# Side-chain edits in a minibinder against biotin carboxyl carrier protein

The target is the biotin carboxyl carrier protein of acetyl-CoA carboxylase from Actinomycetes.

Target sequence: MATHEISTPLPGIFYRSPGPGKPPYVSEGDHVDAGQAIGLVEIMKQFSEVKSDVAGVIDEFVVDDLGEVDPGTVIAILTEDQ

Starting binder: GRVYSEREAEEVYRELEEETRRNFPEEYLRYFREAGRRIAGLSPSRRVRKLEAFYRFFEFDAELERRRQ

Predicted starting complex, target first:
Amino acid sequence: MATHEISTPLPGIFYRSPGPGKPPYVSEGDHVDAGQAIGLVEIMKQFSEVKSDVAGVIDEFVVDDLGEVDPGTVIAILTEDQ
Amino acid sequence: GRVYSEREAEEVYRELEEETRRNFPEEYLRYFREAGRRIAGLSPSRRVRKLEAFYRFFEFDAELERRRQ
Repeated sequence: MATHEISTPLPGIFYRSPGPGKPPYVSEGDHVDAGQAIGLVEIMKQFSEVKSDVAGVIDEFVVDDLGEVDPGTVIAILTEDQ
Repeated sequence: GRVYSEREAEEVYRELEEETRRNFPEEYLRYFREAGRRIAGLSPSRRVRKLEAFYRFFEFDAELERRRQ
């Protein structure tokens, strides 16, 4: 098993949920599939889903809701499936 | 970028709070106020940036709801 980091290539604002008052996409401890949305990012006033590259378990969200991100900022840390 | 005073940041907060109350369901206002508390320790300029982004998030969500019918 390997540790995997999710980041963004562009600066923006990160959101844990798909909309105000809605539950988060996923939580720490959840299993996610490759391609599964784990959050939302606003880049240059456009919103896009942040997706996991790998299947695995979310260990930690390093960036909280409304958090600012820059290129290379680690948003989440996962333990990758085998 | 623009530098905001504490007073200017408070004005932005009140304006967006009122816009939220006027244009969105009550739960959005509660969420807006919670977000405001979370960022209260940041500099005025950073608070304004986050408040405006949060309001754009409200607008984004409302547009998606309209498209769903």

All structures and binding effects described here come from computational prediction, and none has been measured.

## Helix 3 against the target's strands and loops

F57N, in the binder's helix 3, leaves predicted binding about level with the starting design, which remains the baseline. The phenylalanine lies against target Y15, P18, G19, P20, L40 and F47. With asparagine, the binder docks differently, and N57 touches target P9 and makes a backbone hydrogen bond to target S48. The tie therefore does not show that asparagine can do the ring's job.

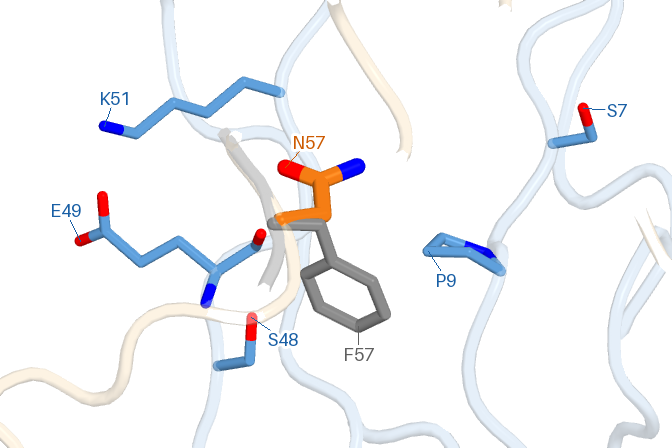
F57N near target P9, S48 and E49, with the old binder laid onto the new pose (old side chain gray, new one orange, target residues blue). In every panel, a dashed line is a polar contact in that particular model; the discussion ignores those that don't recur across predictions.

K50Q makes a poorer predicted binder. The helix 3 lysine hydrogen-bonds to the backbone of target L66 and rests against target E68. Losing a positive charge beside that glutamate may be the cost, though the variant cannot be placed reliably.

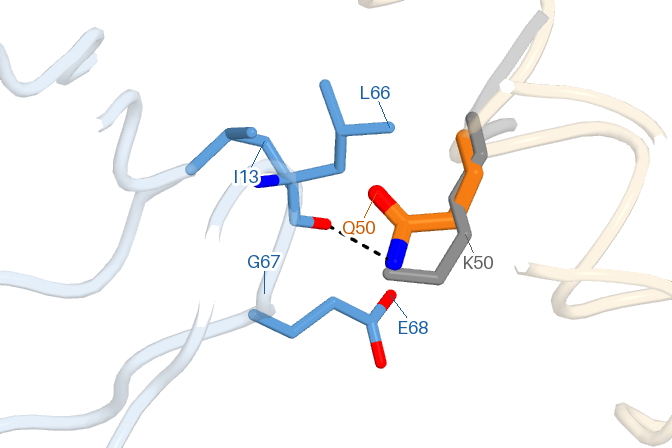
K50Q beside target I13, L66, G67 and E68.

D61L, farther along the helix, is computed to be unfavorable. The aspartate touches target G19 and P20 and forms a salt bridge with target K22. Leucine cannot supply that charge pair, and no dependable binding arrangement emerges.

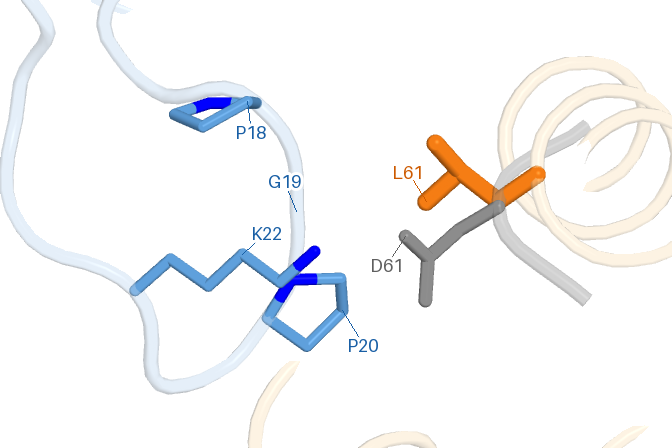
D61L with target P18, G19, P20 and K22.

With A53Q, predicted binding is weaker. Binder A53 sits where helix 3 makes a backbone hydrogen bond to target Y15. Glutamine may fit this close approach poorly, but its contacts are too uncertain to read.

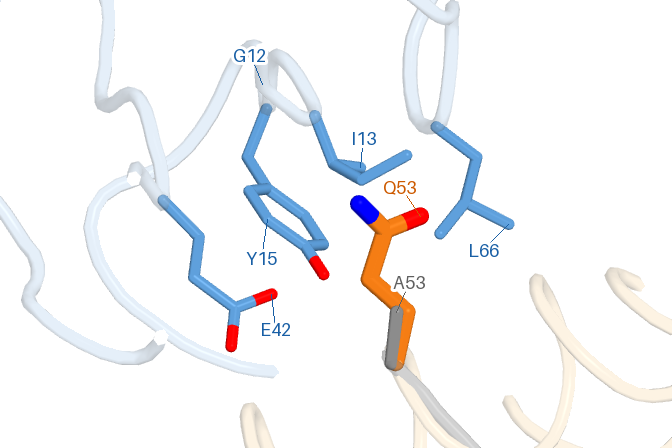
A53Q laid onto the earlier design's pose, near target I13, Y15 and E42.

D61E is predicted to destabilize the complex. Glutamate keeps the charge that pairs with target K22, yet the model finds no convincing placement. Charge alone seems insufficient, and aspartate's shorter reach may matter beside the target loop.

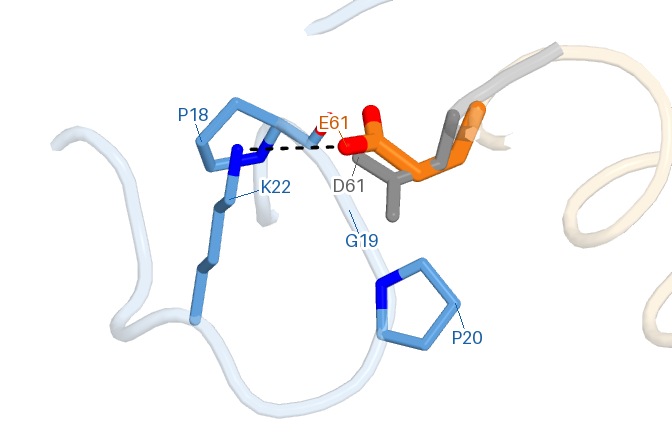
D61E alongside target P18, G19, P20 and K22.

F58I makes predicted binding much stronger and becomes the baseline. Both side chains touch target P20 from helix 3, so the contact changes lie elsewhere. Binder Y31, K50 and A53 gain contacts with target G21, L66 and I13, respectively. Binder Y31 loses its hydrogen bond to target D65, and binder R38 and R46 lose their salt bridges to target D65 and E68. The smaller hydrophobic side chain plausibly lets the helices settle more comfortably around the proline.

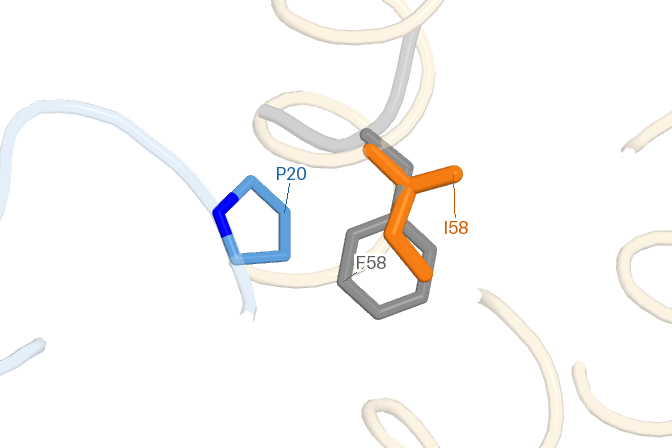
F58I next to target P20.

On this I58 baseline, D61L gives a far poorer predicted binder. Aspartate's contact with target P20 and salt bridge to target K22 give way to leucine contacts with target P18 and G19. The contacts just gained by binder Y31, K50 and A53 also disappear. Although others form, nonpolar contact appears to be a poor substitute for the aspartate.

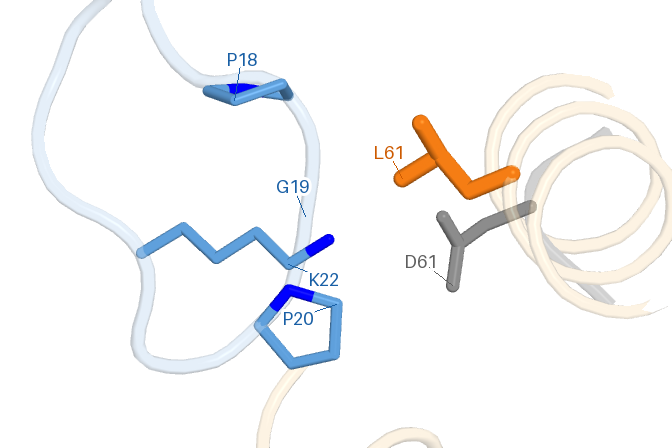
D61L near target P18, G19, P20 and K22.

## The surface around target I13, Y15 and F47

Together, A53E and F60R are computed to be strongly unfavorable. Binder E53 keeps alanine's contacts but also meets target E42, bringing two acids together. Binder R60 retains the contact with target F47, reaches target L40 and hydrogen-bonds to the backbone of target P18, but places a charge against hydrophobic side chains. Either mismatch could be responsible.

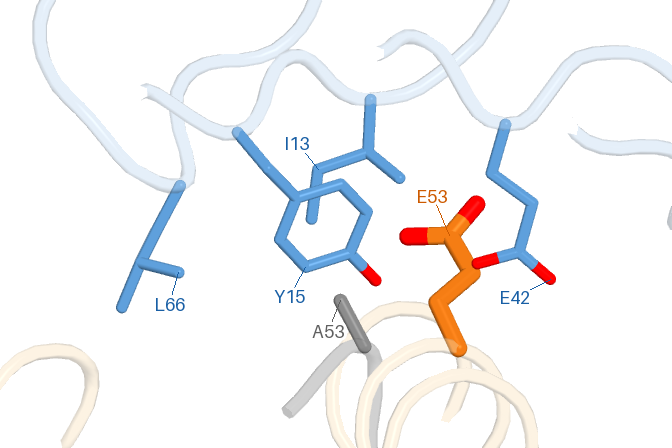
A53E among target I13, Y15, E42 and L66.

F57N, now made alongside I58, is much less likely to bind, by the model. The baseline's ring spans target Y15, P18, G19, P20 and F47, a largely nonpolar surface that a small amide would struggle to cover. Unlike the earlier F57N variant, this one yields no credible alternative docking.

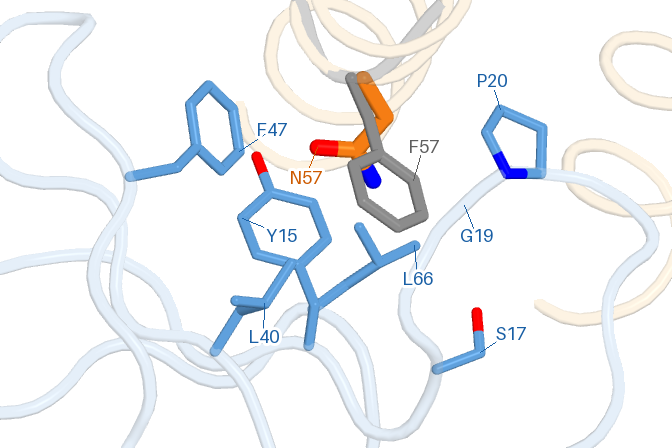
F57N laid onto the earlier design's pose, near target Y15, P20, L40 and F47.

A53L weakens predicted binding. Leucine still touches target I13, but the backbone hydrogen bond to target Y15 is gone, and binder R56 loses its packing against target E42 and K45. The branched side chain may hold the helix away from the strand.

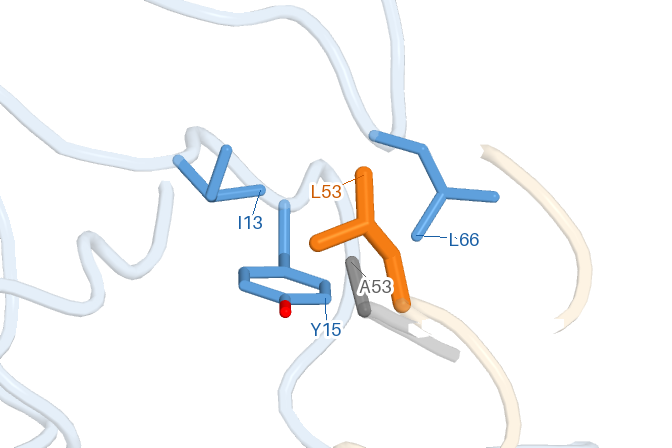
A53L with target I13, Y15 and L66.

Pairing A53M with E65I leaves predicted binding essentially unchanged, and neither edit is kept. Methionine preserves the backbone bond to target Y15 and touches target G12, I13 and E42, so a longer, flexible side chain can fit here. Binder I65 gives up the salt bridge to target K22 and finds no lasting partner, while binder R38 regains its bridge to target D65. Gains and losses may cancel.

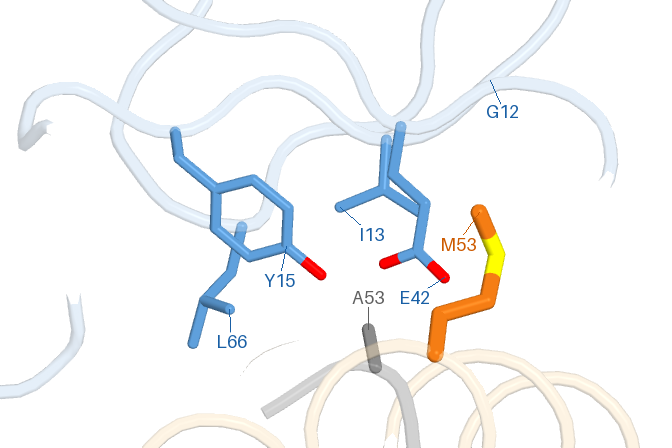
A53M beside target G12, I13, Y15 and E42.

F57M with D61Y is predicted to destabilize the complex severely. The pair removes both the ring lying between target Y15, P20 and F47 and the acid paired with target K22. The variant has no trustworthy placement, and the loss cannot be divided between the edits.

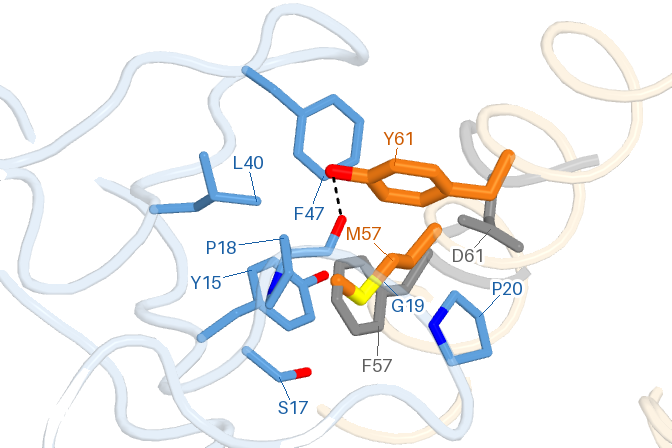
F57M and D61Y near target Y15, P18, P20 and F47.

F57V alone makes predicted binding far weaker. Valine is hydrophobic but probably too short to stretch from the target's P18–P20 loop to its Y15 and F47 as phenylalanine does. Where this variant would sit is unresolved.

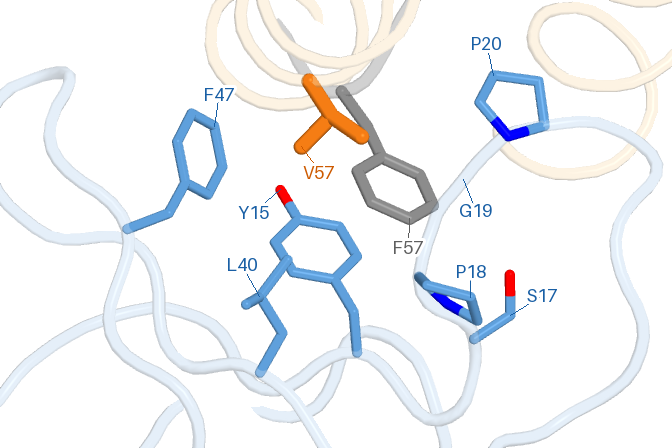
F57V facing target Y15, P18, P20 and F47.

## Helices 2 and 3 around the target's P20 loop

Y31E, in helix 2, gives a better predicted binder and joins F58I in the baseline. Glutamate keeps tyrosine's contacts with target P20 and G21 and adds a hydrogen bond to the G21 backbone. Binder R38 and R46 recover their salt bridges to target D65 and E68, while binder K50 shifts its packing from target L66 to E68. A carboxylate suits an exposed backbone amide, though the restored bridges may matter as much.

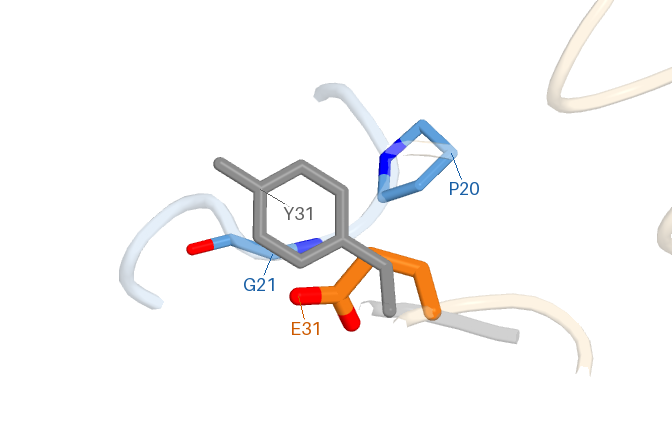
Y31E next to target P20 and G21.

The combination of K50L and F57W is computed to be unfavorable. Leucine touches target I13, L66 and E68 but lacks lysine's charge and its hydrogen bond to the L66 backbone. Tryptophan keeps phenylalanine's partners and adds target S17, while binder F60 loses target L40. Removing the lysine may be costly, as K50Q suggests, but the larger ring could also contribute.

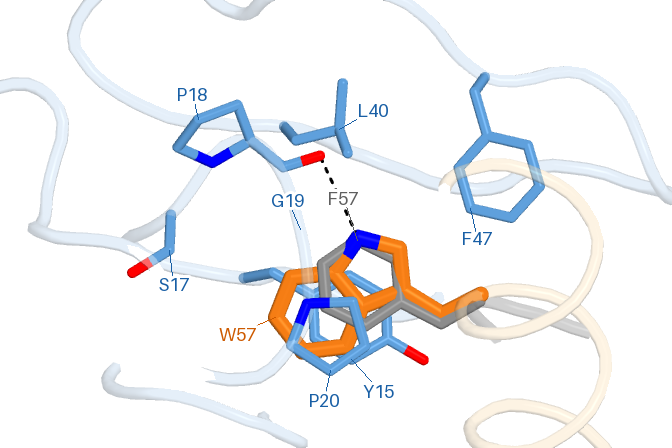
F57W among target Y15, S17, P20, L40 and F47.

F57Y is about as likely to bind as the baseline, by the model, so F57 stays. Tyrosine retains the ring contacts except with target P18 and hydrogen-bonds to the backbone of target S17 and G19. Those bonds may only repay the cost of taking its hydroxyl out of water.

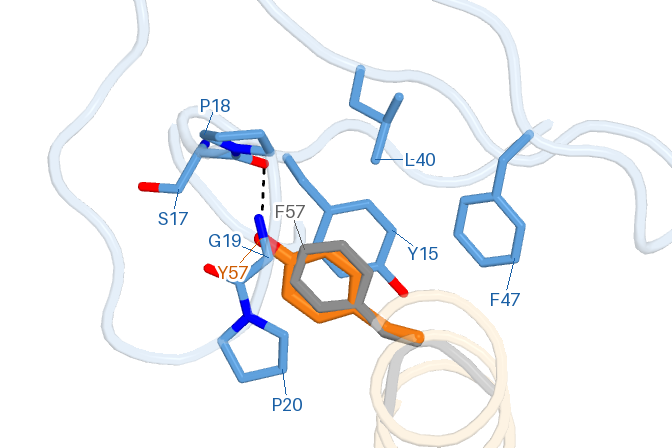
F57Y with target Y15, S17, G19, P20 and F47.

F54L, in helix 3, has little effect on predicted binding and is not carried forward. Phenylalanine rests against target P20 and L66, which leucine only grazes. Binder R46 and K50 form salt bridges with target D64, and K50 bonds to the backbone of target D65. These may offset the looser fit, the lost bridges from binder R38 and R46 to target D65 and E68, and binder E31's lost hydrogen bond.

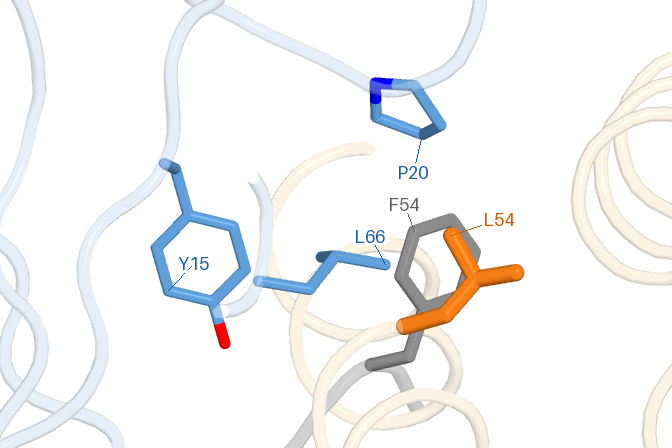
F54L near target Y15, P20 and L66.

A53S and F54Y together are predicted to stabilize the complex, and both enter the baseline. Serine keeps alanine's contact with target I13 and backbone bond to target Y15, adding hydrogen bonds to target Y15 and E42. Tyrosine still meets target P20 and L66, and now also lies against target Y15 and makes a backbone hydrogen bond to it. Some contacts lapse, including binder E31's hydrogen bond to target G21. Closer engagement of target Y15 is a plausible explanation, but neither edit is tested alone.

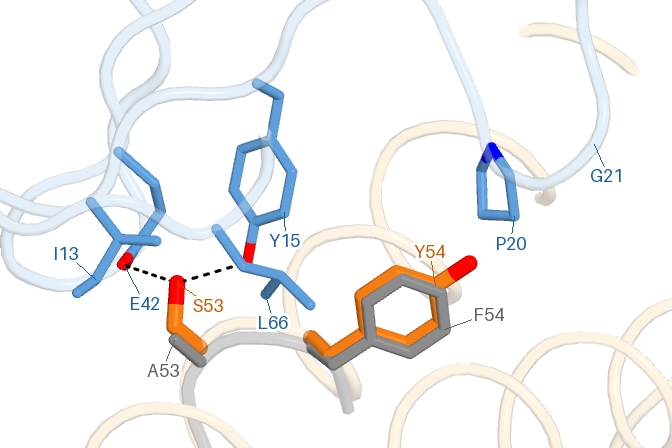
A53S and F54Y with target I13, Y15, P20, E42 and L66.

## The interface as a whole

The best design carries Y31E, A53S, F54Y and F58I. Its predicted binding is much stronger than the starting design's, and its interface is modelled with confidence.

Final binder: GRVYSEREAEEVYRELEEETRRNFPEEYLREFREAGRRIAGLSPSRRVRKLESYYRFIEFDAELERRRQ

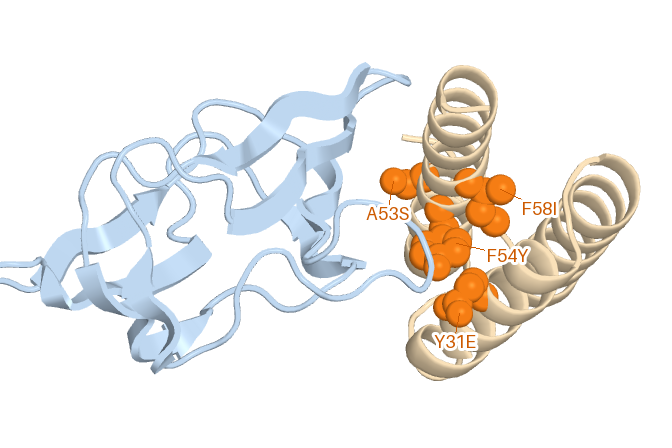
The final complex, with the target pale blue, the binder pale orange and side chains that differ from the start as orange spheres.

The predictions favor a binder that surrounds target P20 and reaches across to target Y15 and F47. In this binding arrangement, binder position 57 calls for phenylalanine or tyrosine, and 58 does much better with isoleucine than phenylalanine. Serine at 53 with tyrosine at 54 is the preferred pairing against target Y15, although 54 also tolerates leucine.

Around that center, the predictions favor acidic binder residues by the target's P20 loop: glutamate at 31 and, specifically, aspartate at 61. Lysine at 50 suits the target's L66 backbone and E68, with binder arginines 38, 46 and 49 pairing with the same acidic stretch.

The model argues against valine or asparagine at 57 in this arrangement, against replacing binder K50 or D61, and against leucine or glutamine at 53. An acid at 53 combined with arginine at 60 is also best avoided. Extra contacts or hydrogen bonds do not by themselves ensure stronger predicted binding.